# Side-chain swaps in a minibinder against a TNase-like protein

The target is a TNase-like domain-containing protein from Pseudomonadota.

Target sequence: MLFFLPAGAALAESFIAGSVIVLDGDTVLVWRETGGRPQKVRLADIDAPEKDQDFGDASKRSLMEMLSGLQVRVDPVAVDVYGRLVARLYTDGGSVNEELIRRGMAWEYSLQHRNREYLRLQDDARQARRGLWAQRDPMAPSQWRKIHPAVPHEPPQPDYRCGSKRHCGQIVTCDEAHYHLTRCGVKALDPDGDGLPCDALCAAR

Starting binder sequence: DDDSMEITITGDDIKIKVYIEDDDDEYTLTAKIEGDTLTIIVSDPDDPMLVHIANSLAPILKLLLRDRDGIKVVLKL

Folding the sequences together gives this model.
């Protein structure tokens, strides 16, 4: 993967995140101090199991737990071809990137395996059978992606089975939103309790 | 890249909307100021993403409410 520094080179300075929302085991959304538009951040030199890969949920939850309630410092090193900030994350507990490898929640994934410290941490985790290394035959996420290429997003369809949908992004029509709220009891669709689920979907009546 | 966070403050009532493009989903949380306490209300405590978002909000909300001295942030699950 080729990395290009933007013309401003503004990535040289660390910053304190105002809020950090975990997307998966190696990707987070970061808001600076005041909100606004987030930056998507890819954790440098690691590769976590994919969302649909074995151990993907465990890796994601581990990152959520590591960051919970803590101040997060972001140390950018690059921007990738997808426009994501590539960074090392730190808390009072130290390097988040290193700790994920140490716990067996991610693989070392530096260019040409040049990050010798992450390789050592990975070998330690593998020998101790920590995290994903407790699996009998763990598959690298890069290999997983070759076998399971991303499928183009198909438009979702209405689904009236209770338990099938829990978030407004899964809902196709306002009628379906009301069904899941009222008939299935999915209260998250109407968090302010005004009886109108999924405001964007139902507001244009 | 359509990820966003929108925070609306009306008096002592706060509404937070987080859109996550990868999930194609919108998460909505509410918070309320009562005295010196800001309470973030989690409508579905069994949703780990919603709980995680709620845990991440305290620094931004404290910054937005910096003109109100002594705000203590709590979660209501």
């Amino acid at each position: 993967m080729l990395f290009f520094l933007p013309a401003g080179a503004a990535l040289a300075e660390s910053f304190i995140a105002g809020s950090v929302i975990v997307l998966d085991g190696d990707t987070v959304l970061v808001w600076r101090e005041t909100g606004g538009r987030p930056q998507k951040v890819r954790l440098a030199d690691i590769d976590a199991p994919e969302k649909d890969q074995d151990f993907g949920d465990a890796s994601k939850r581990s990152l959520m737990e590591m960051l919970s309630g803590l101040q997060v410092r972001v140390d950018p090193v690059a921007v990738d071809v997808y426009g994501r900030l590539v960074a090392r994350l730190y808390t009072d507990g130290g390097s988040v990137n290193e700790e994920l490898i140490r716990r067996g929640m991610a693989w070392e994934y530096s260019l040409q395996h040049r990050n010798r410290e992450y390789l050592r941490l990975q070998d330690d985790a593998r020998q101790a059978r920590r995290g994903l290394w407790a699996q009998r035959d763990p598959m690298a996420p890069s290999q997983w992606r070759k076998i399971h290429p991303a499928v183009p997003h198909e438009p979702p369809q209405p689904d009236y089975r209770c338990g099938s949908k829990r978030h407004c992004g899964q809902i196709v029509t306002c009628d379906e939103a009301h069904y899941h709220l009222t008939r299935c009891g999915v209260k998250a669709l109407d968090p302010d309790g005004d009886g109108l689920p999924c405001d964007a979907l139902c507001a244009a009546r | 890249d359509d990820d966003s966070m929108e925070i609306t403050i009306t008096g002592d009532d706060i509404k937070i909307k987080v859109y996550i493009e990868d999930d194609d989903d919108e998460y909505t949380l509410t918070a309320k100021i009562e005295g010196d306490t800001l309470t973030i209300i989690v409508s579905d405590p069994d949703d780990p993403m919603l709980v995680h978002i709620a845990n991440s909000l305290a620094p931004i909300l404290k910054l937005l409410l910096r003109d109100r001295d002594g705000i203590k942030v709590v979660l209501k699950l």

Every structure and every effect on binding described here is computed rather than measured.

## Trial 1: D44->H and D46->V

The binder swaps D44->H and D46->V leave the ranking about level with the parent sequence, meaning the best design so far, here the starting one. Both sit in a loop, where D44 forms a salt bridge with target R166 and D46 grazes it. Neither replacement keeps a lasting contact and the pose shifts, suggesting that this charge pairing is dispensable. The swaps are not carried forward.

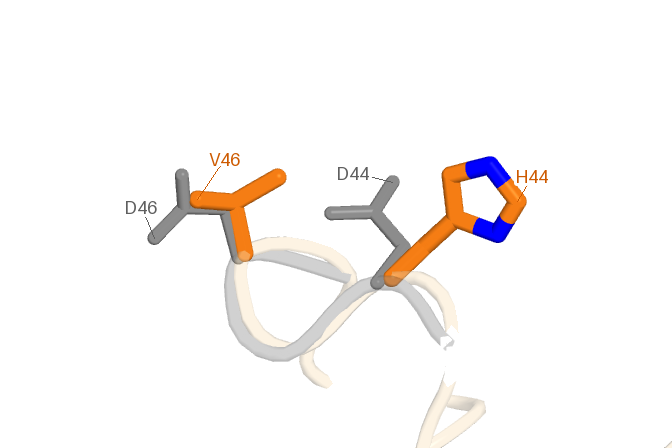
D44->H and D46->V, with the old binder laid onto the new pose, old side chains gray and new ones orange; target residues, blue in other close-ups, are too distant to be drawn. Dashes in these pictures mark polar contacts in a single prediction; the description keeps to bonds found in a majority of the models.

## Trial 2: D24->Q and S56->L

With D24->Q and S56->L, predicted binding is much weaker. Binder D24, in strand 3, only skims target G169 and Q170, whereas S56, in the helix, hydrogen-bonds to target strand residue S19. The variant cannot be placed reliably on the target. Leucine may be too bulky for this close approach, although the pair does not separate its effect. The parent sequence stands.

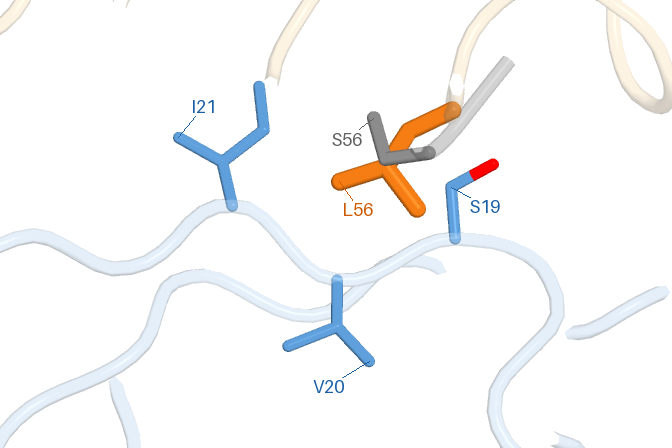
S56->L beside target S19, V20 and I21.

## Trial 3: V18->P and L63->D

The combination of V18->P and L63->D is strongly disfavored by the calculation and is dropped. In the parent sequence, V18 in strand 2 rests against target I21, and helix residue L63 lightly meets target E33 and T34. No dependable complex emerges for the variant. Proline removes a backbone hydrogen-bond donor from a strand, and aspartate brings negative charge near a glutamate, so either could be responsible.

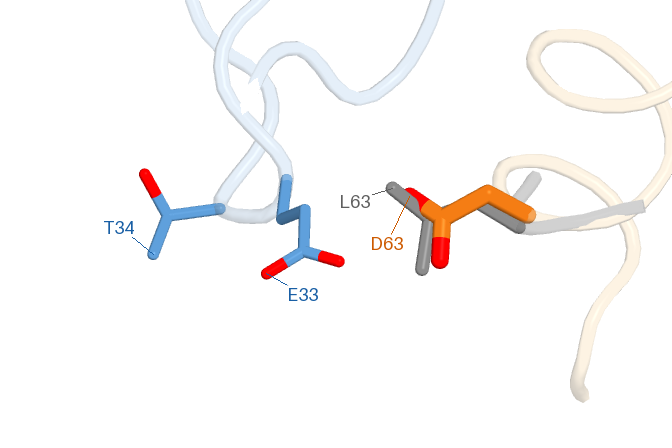
L63->D with target E33 and T34.

## Trial 4: Y27->Q

On its own, Y27->Q ranks far lower than the parent sequence. The tyrosine, in binder strand 3, lies against target H167, while glutamine finds no stable partner. Binder S56 gains a hydrogen bond to the backbone of target V20, which does not compensate. The ring probably helps to support this pose or the binder's own fold, and Y27 stays.

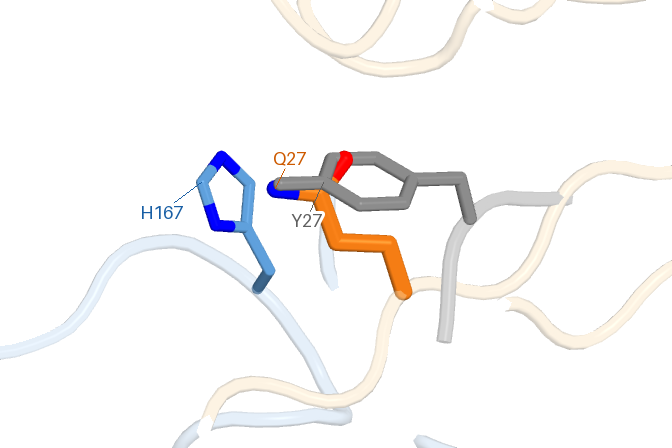
Y27->Q next to target H167.

## Trial 5: S56->W

The swap S56->W is predicted to be severely damaging. Serine hydrogen-bonds to target S19, but with tryptophan the binder has no well-defined placement. Taken with the leucine variant, this suggests that the helix runs too close to the target strand to admit a large side chain here. Serine is retained.

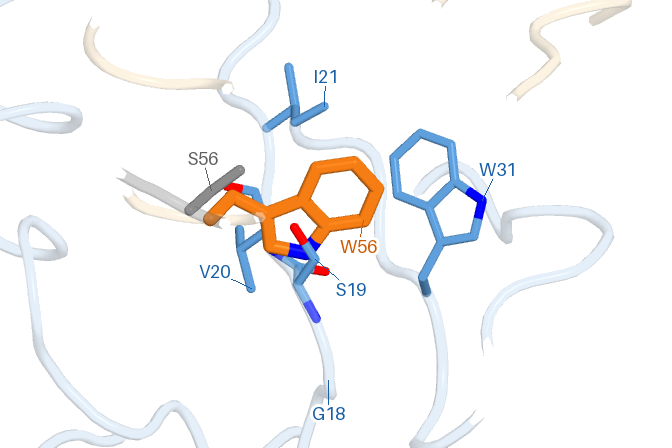
S56->W laid onto the earlier design's pose, among target G18, S19, V20, I21 and W31.

## Trial 6: E26->F and M49->Q

Predicted binding is weaker after E26->F and M49->Q, and neither is kept. Binder position 26, in strand 3, stays at the fringe near target G169. In the helix, M49 loosely borders target I21, V22, K60 and M64, whereas Q49 hydrogen-bonds to K60. Binder E21 also gains a salt bridge with target K40. These polar gains may fail to offset losing methionine beside a largely nonpolar patch, but the phenylalanine could also contribute.

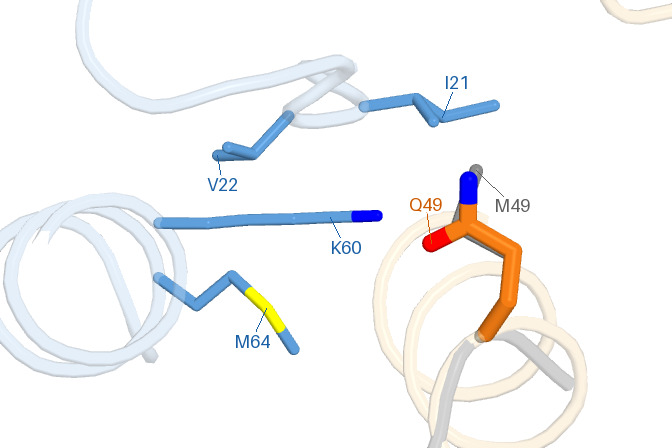
M49->Q with target I21, V22, K60 and M64.

## Trial 7: M5->I and L64->Y

Together, M5->I and L64->Y are predicted to be tolerated, with little change in rank. Isoleucine preserves the contact that M5, in binder strand 1, makes with target W31, as expected of another nonpolar side chain against an indole ring. Helix position 64 gives up only a glancing contact with target T34. New hydrogen bonds, from binder S56 to target V20 and from binder I60 to target S19, bring no net benefit, and the parent sequence is unchanged.

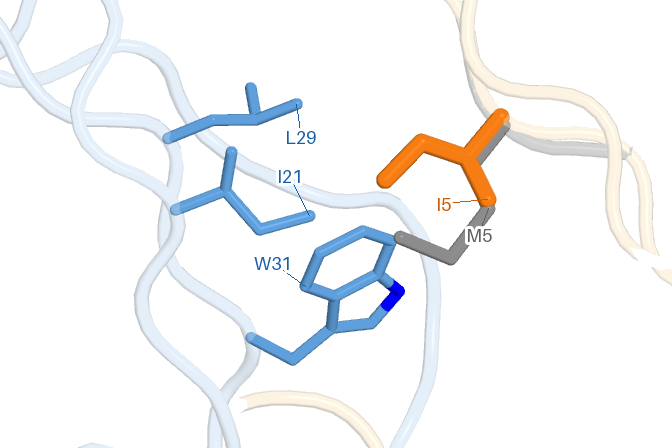
M5->I near target I21, L29 and W31, with the old binder laid onto the new pose.

## Trial 8: D3->S

With D3->S, predicted binding is much stronger. D3, in the binder's N-terminal loop, contacts target L29 and forms a salt bridge with target K40, while serine only brushes target L29, W31 and P38. The pose shifts, however, and binder I60 gains a backbone-to-backbone hydrogen bond with target G18. A small, neutral residue plausibly lets the binder settle into an arrangement worth more than the salt bridge. This variant becomes the parent sequence.

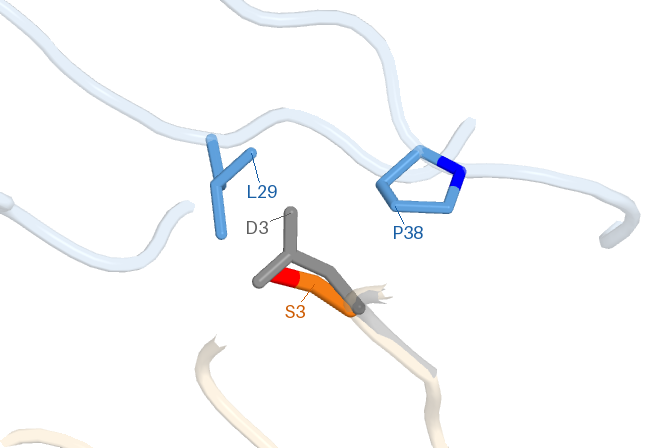
D3->S near target L29 and P38, with the old binder laid onto the new pose.

## Trial 9: D25->K and N55->Y

The pair D25->K and N55->Y ranks higher, and both are carried forward. Binder position 25, in strand 3, has no persistent target partner in either form. In the helix, N55 hydrogen-bonds to target S68, whereas Y55 lies across target S68 and G69. A salt bridge between binder D23 and target K51 disappears. A flat ring suits the exposed backbone of a glycine-containing loop, which may explain the gain, though the charge reversal at 25 could also matter.

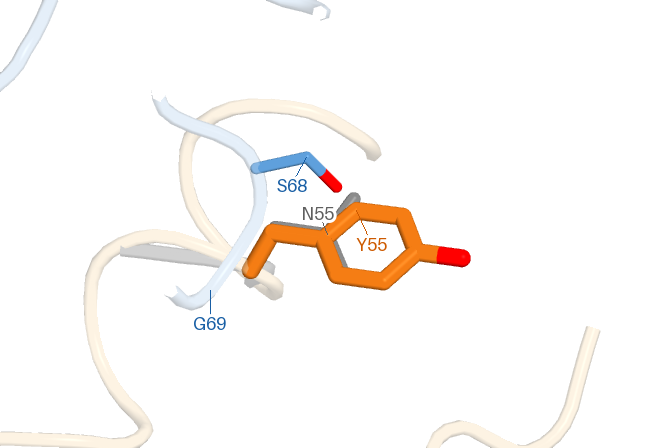
N55->Y beside target S68 and G69.

## Trial 10: I20->T and Y55->Q

Introducing I20->T and Y55->Q is predicted to be highly damaging. I20, in binder strand 2, contacts target I21, while threonine meets target L23 instead. Q55 trades the ring's coverage of the target loop for a hydrogen bond to S68. Elsewhere, binder V18 reaches target I21 and the salt bridges rearrange. Both swaps reduce nonpolar surface, a likely cause that cannot be assigned to either alone. Neither is adopted.

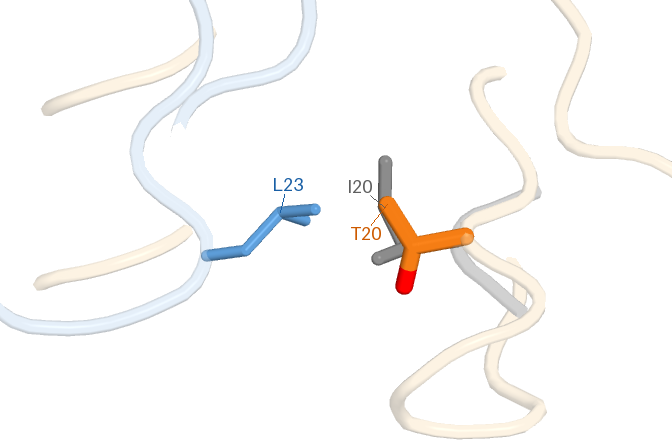
I20->T with target L23, the old binder laid onto the new pose.

## Trial 11: S3->R and L63->S

A variant carrying S3->R and L63->S ranks far lower and is set aside. In the current parent sequence, S3 sits against target W31 and L63 against target E33. Their replacements make only faint contact, with target H167 and T34 respectively. Although new contacts appear elsewhere, binder D1, Y55 and S56 lose interactions with target K40, G69 and S19, in that order. A long, charged residue at 3, a shortened one at 63, or both seem to unsettle the wider interface.

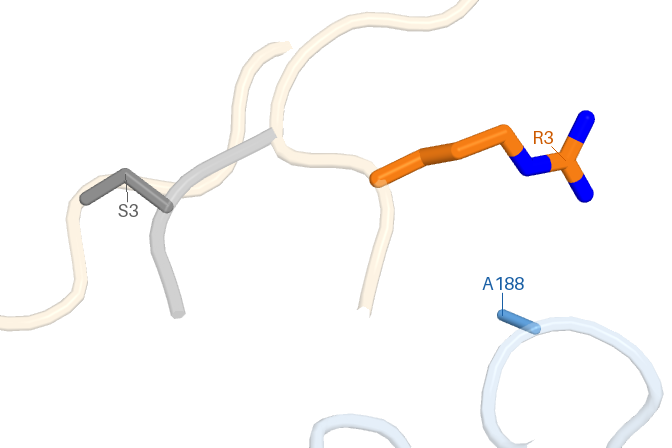
S3->R with target A188, the old binder laid onto the new pose.

## Trial 12: I41->Y and A58->I

The swaps I41->Y and A58->I are predicted to be advantageous, and both enter the parent sequence. Binder position 41, in strand 4, does not consistently engage the target before or after. Neither does A58 in the helix, but the longer isoleucine reaches target G69. Extra coverage of that loop is the simplest explanation, though an indirect effect of Y41 remains possible.

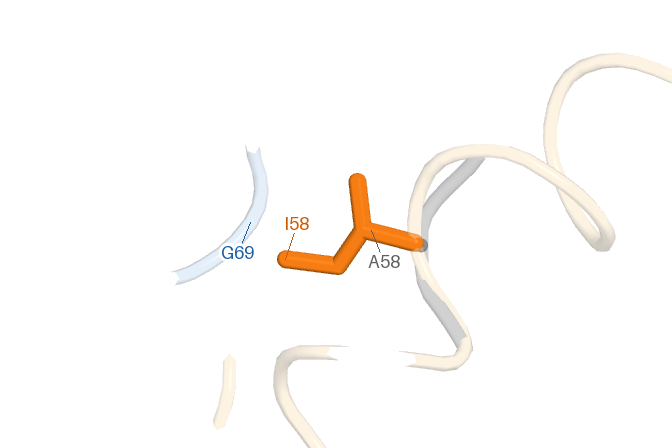
A58->I next to target G69.

## Trial 13: H52->R

The calculation strongly disfavors H52->R, so histidine remains. H52, in the binder helix, nestles against target I21, V22 and M64 and hydrogen-bonds to the V22 backbone. The arginine variant yields no trustworthy binding geometry. A compact ring can offer both a surface for nonpolar neighbors and a precisely placed nitrogen, a combination that a long, charged chain probably cannot reproduce.

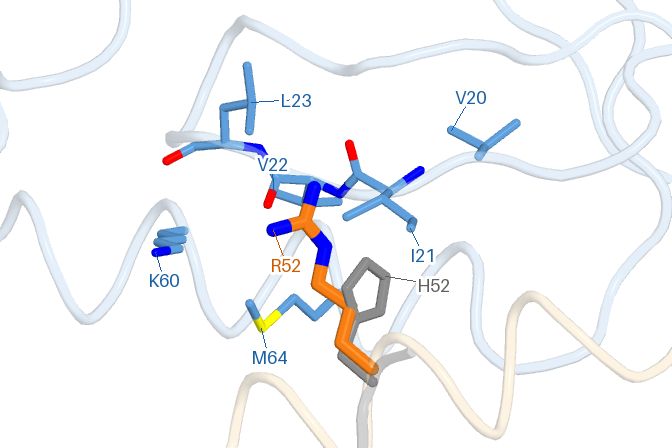
H52->R laid onto the earlier design's pose, with target V20, I21, V22, L23, K60 and M64.

## Trial 14: H52->W and I58->Y

Predicted binding is far weaker with H52->W and I58->Y. Tryptophan contacts target M64 and E65 but lacks histidine's hold on target I21 and V22, including the backbone hydrogen bond. Y58 only grazes target G69. Binder S3 moves from target W31 to P38, and binder Y55 and L63 lose target G69 and E33 respectively. The larger rings appear to displace the binder, though their separate effects are unresolved. Both swaps are discarded.

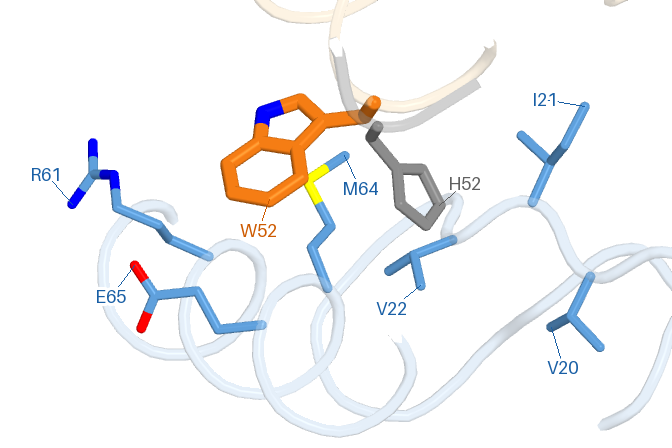
H52->W among target V20, I21, V22, R61, M64 and E65.

## Trial 15: M5->Q and L63->F

The ranking is essentially unchanged by M5->Q and L63->F, and the parent sequence stays as it is. Binder M5 touches target S19 and W31; glutamine keeps the W31 contact and hydrogen-bonds to S19. F63 leans on target E33 as leucine does. Binder S56 loses its hydrogen bonding to S19, so either Q5 compensates or serine's small size matters more than those bonds.

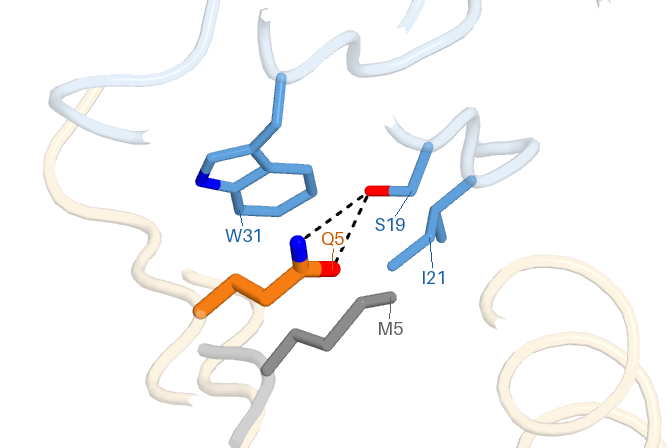
M5->Q with target S19, I21 and W31.

## Trial 16: D22->V and P48->W

With D22->V and P48->W, the design ranks lower and is not retained. Binder loop residue D22 contacts target L23 and pairs with the charge of target K40, whereas valine merely skims L23. Tryptophan extends the contact of helix position 48 from target R61 to K60 and M64 as well, but contacts rearrange around binder S3, M5 and L63. The lost salt bridge or the added bulk may outweigh the broader footprint.

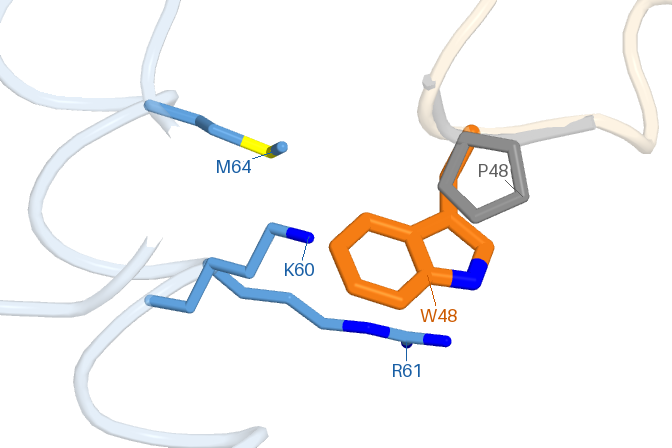
P48->W beside target K60, R61 and M64.

## Trial 17: H52->K

The single swap H52->K is predicted to be very damaging and is not kept. Histidine's fit against target I21, V22 and M64 gives way to a complex that cannot be modelled with confidence. As with arginine, a flexible cation seems a poor substitute for a small, hydrogen-bonding ring on this nonpolar patch.

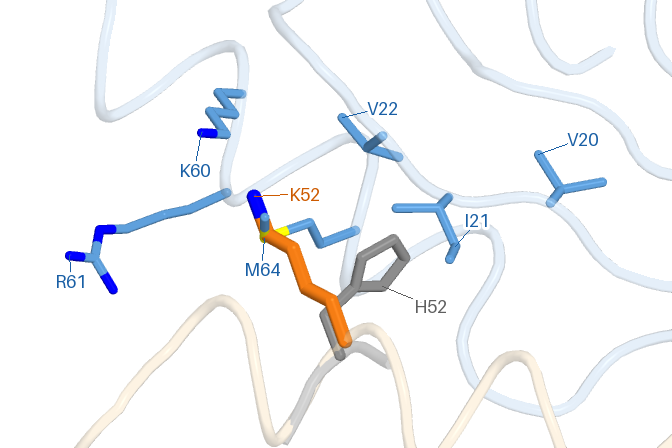
H52->K laid onto the earlier design's pose, with target V20, I21, V22, K60, R61 and M64.

## The resulting design and what the predictions favor

The best design overall comes from trial 12 and carries D3->S, D25->K, I41->Y, N55->Y and A58->I. It ranks far higher than the starting sequence, and its interface is predicted with confidence.

Final binder sequence: DDSSMEITITGDDIKIKVYIEDDDKEYTLTAKIEGDTLTIYVSDPDDPMLVHIAYSLIPILKLLLRDRDGIKVVLKL

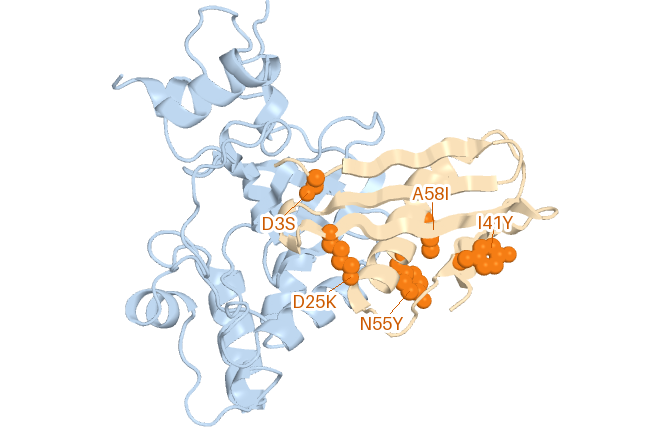
The whole final complex, with the target pale blue, the binder pale orange and side chains that differ from the start as orange spheres.

The predictions favor a binder helix lying close along target residues G18 to V22. Binder position 52 is best served by histidine, which meets target I21, V22 and M64 while hydrogen-bonding to the backbone, and position 56 by a small residue such as serine opposite target S19. Binder I53 adds contact with target I21, and binder I60 bonds to target G18 through the backbone. Over target S68 and G69, the favored designs present an aromatic residue at 55 and an aliphatic one at 58, although each is tested only alongside another swap.

Outside the helix, the clearest preference is for small, neutral serine at binder position 3, near target W31. Binder I20 against target I21 and an acidic D22 near target K40 appear worth keeping, again on paired evidence, while binder D1 and D2 form salt bridges with target K40 and R37 respectively. Binder Y27 is strongly preferred to glutamine in the starting design, although it lies outside the final interface. There is latitude for isoleucine or glutamine at 5 and for phenylalanine at 63.

The calculation argues against long cations at 52 and bulk at 56. It also disfavors the paired variants containing tryptophan at 52, proline at 18, arginine at 3, or aspartate or serine at 63. Extra salt bridges and hydrogen bonds do not reliably strengthen predicted binding, which seems to depend more on a close fit between the helix and the target strand.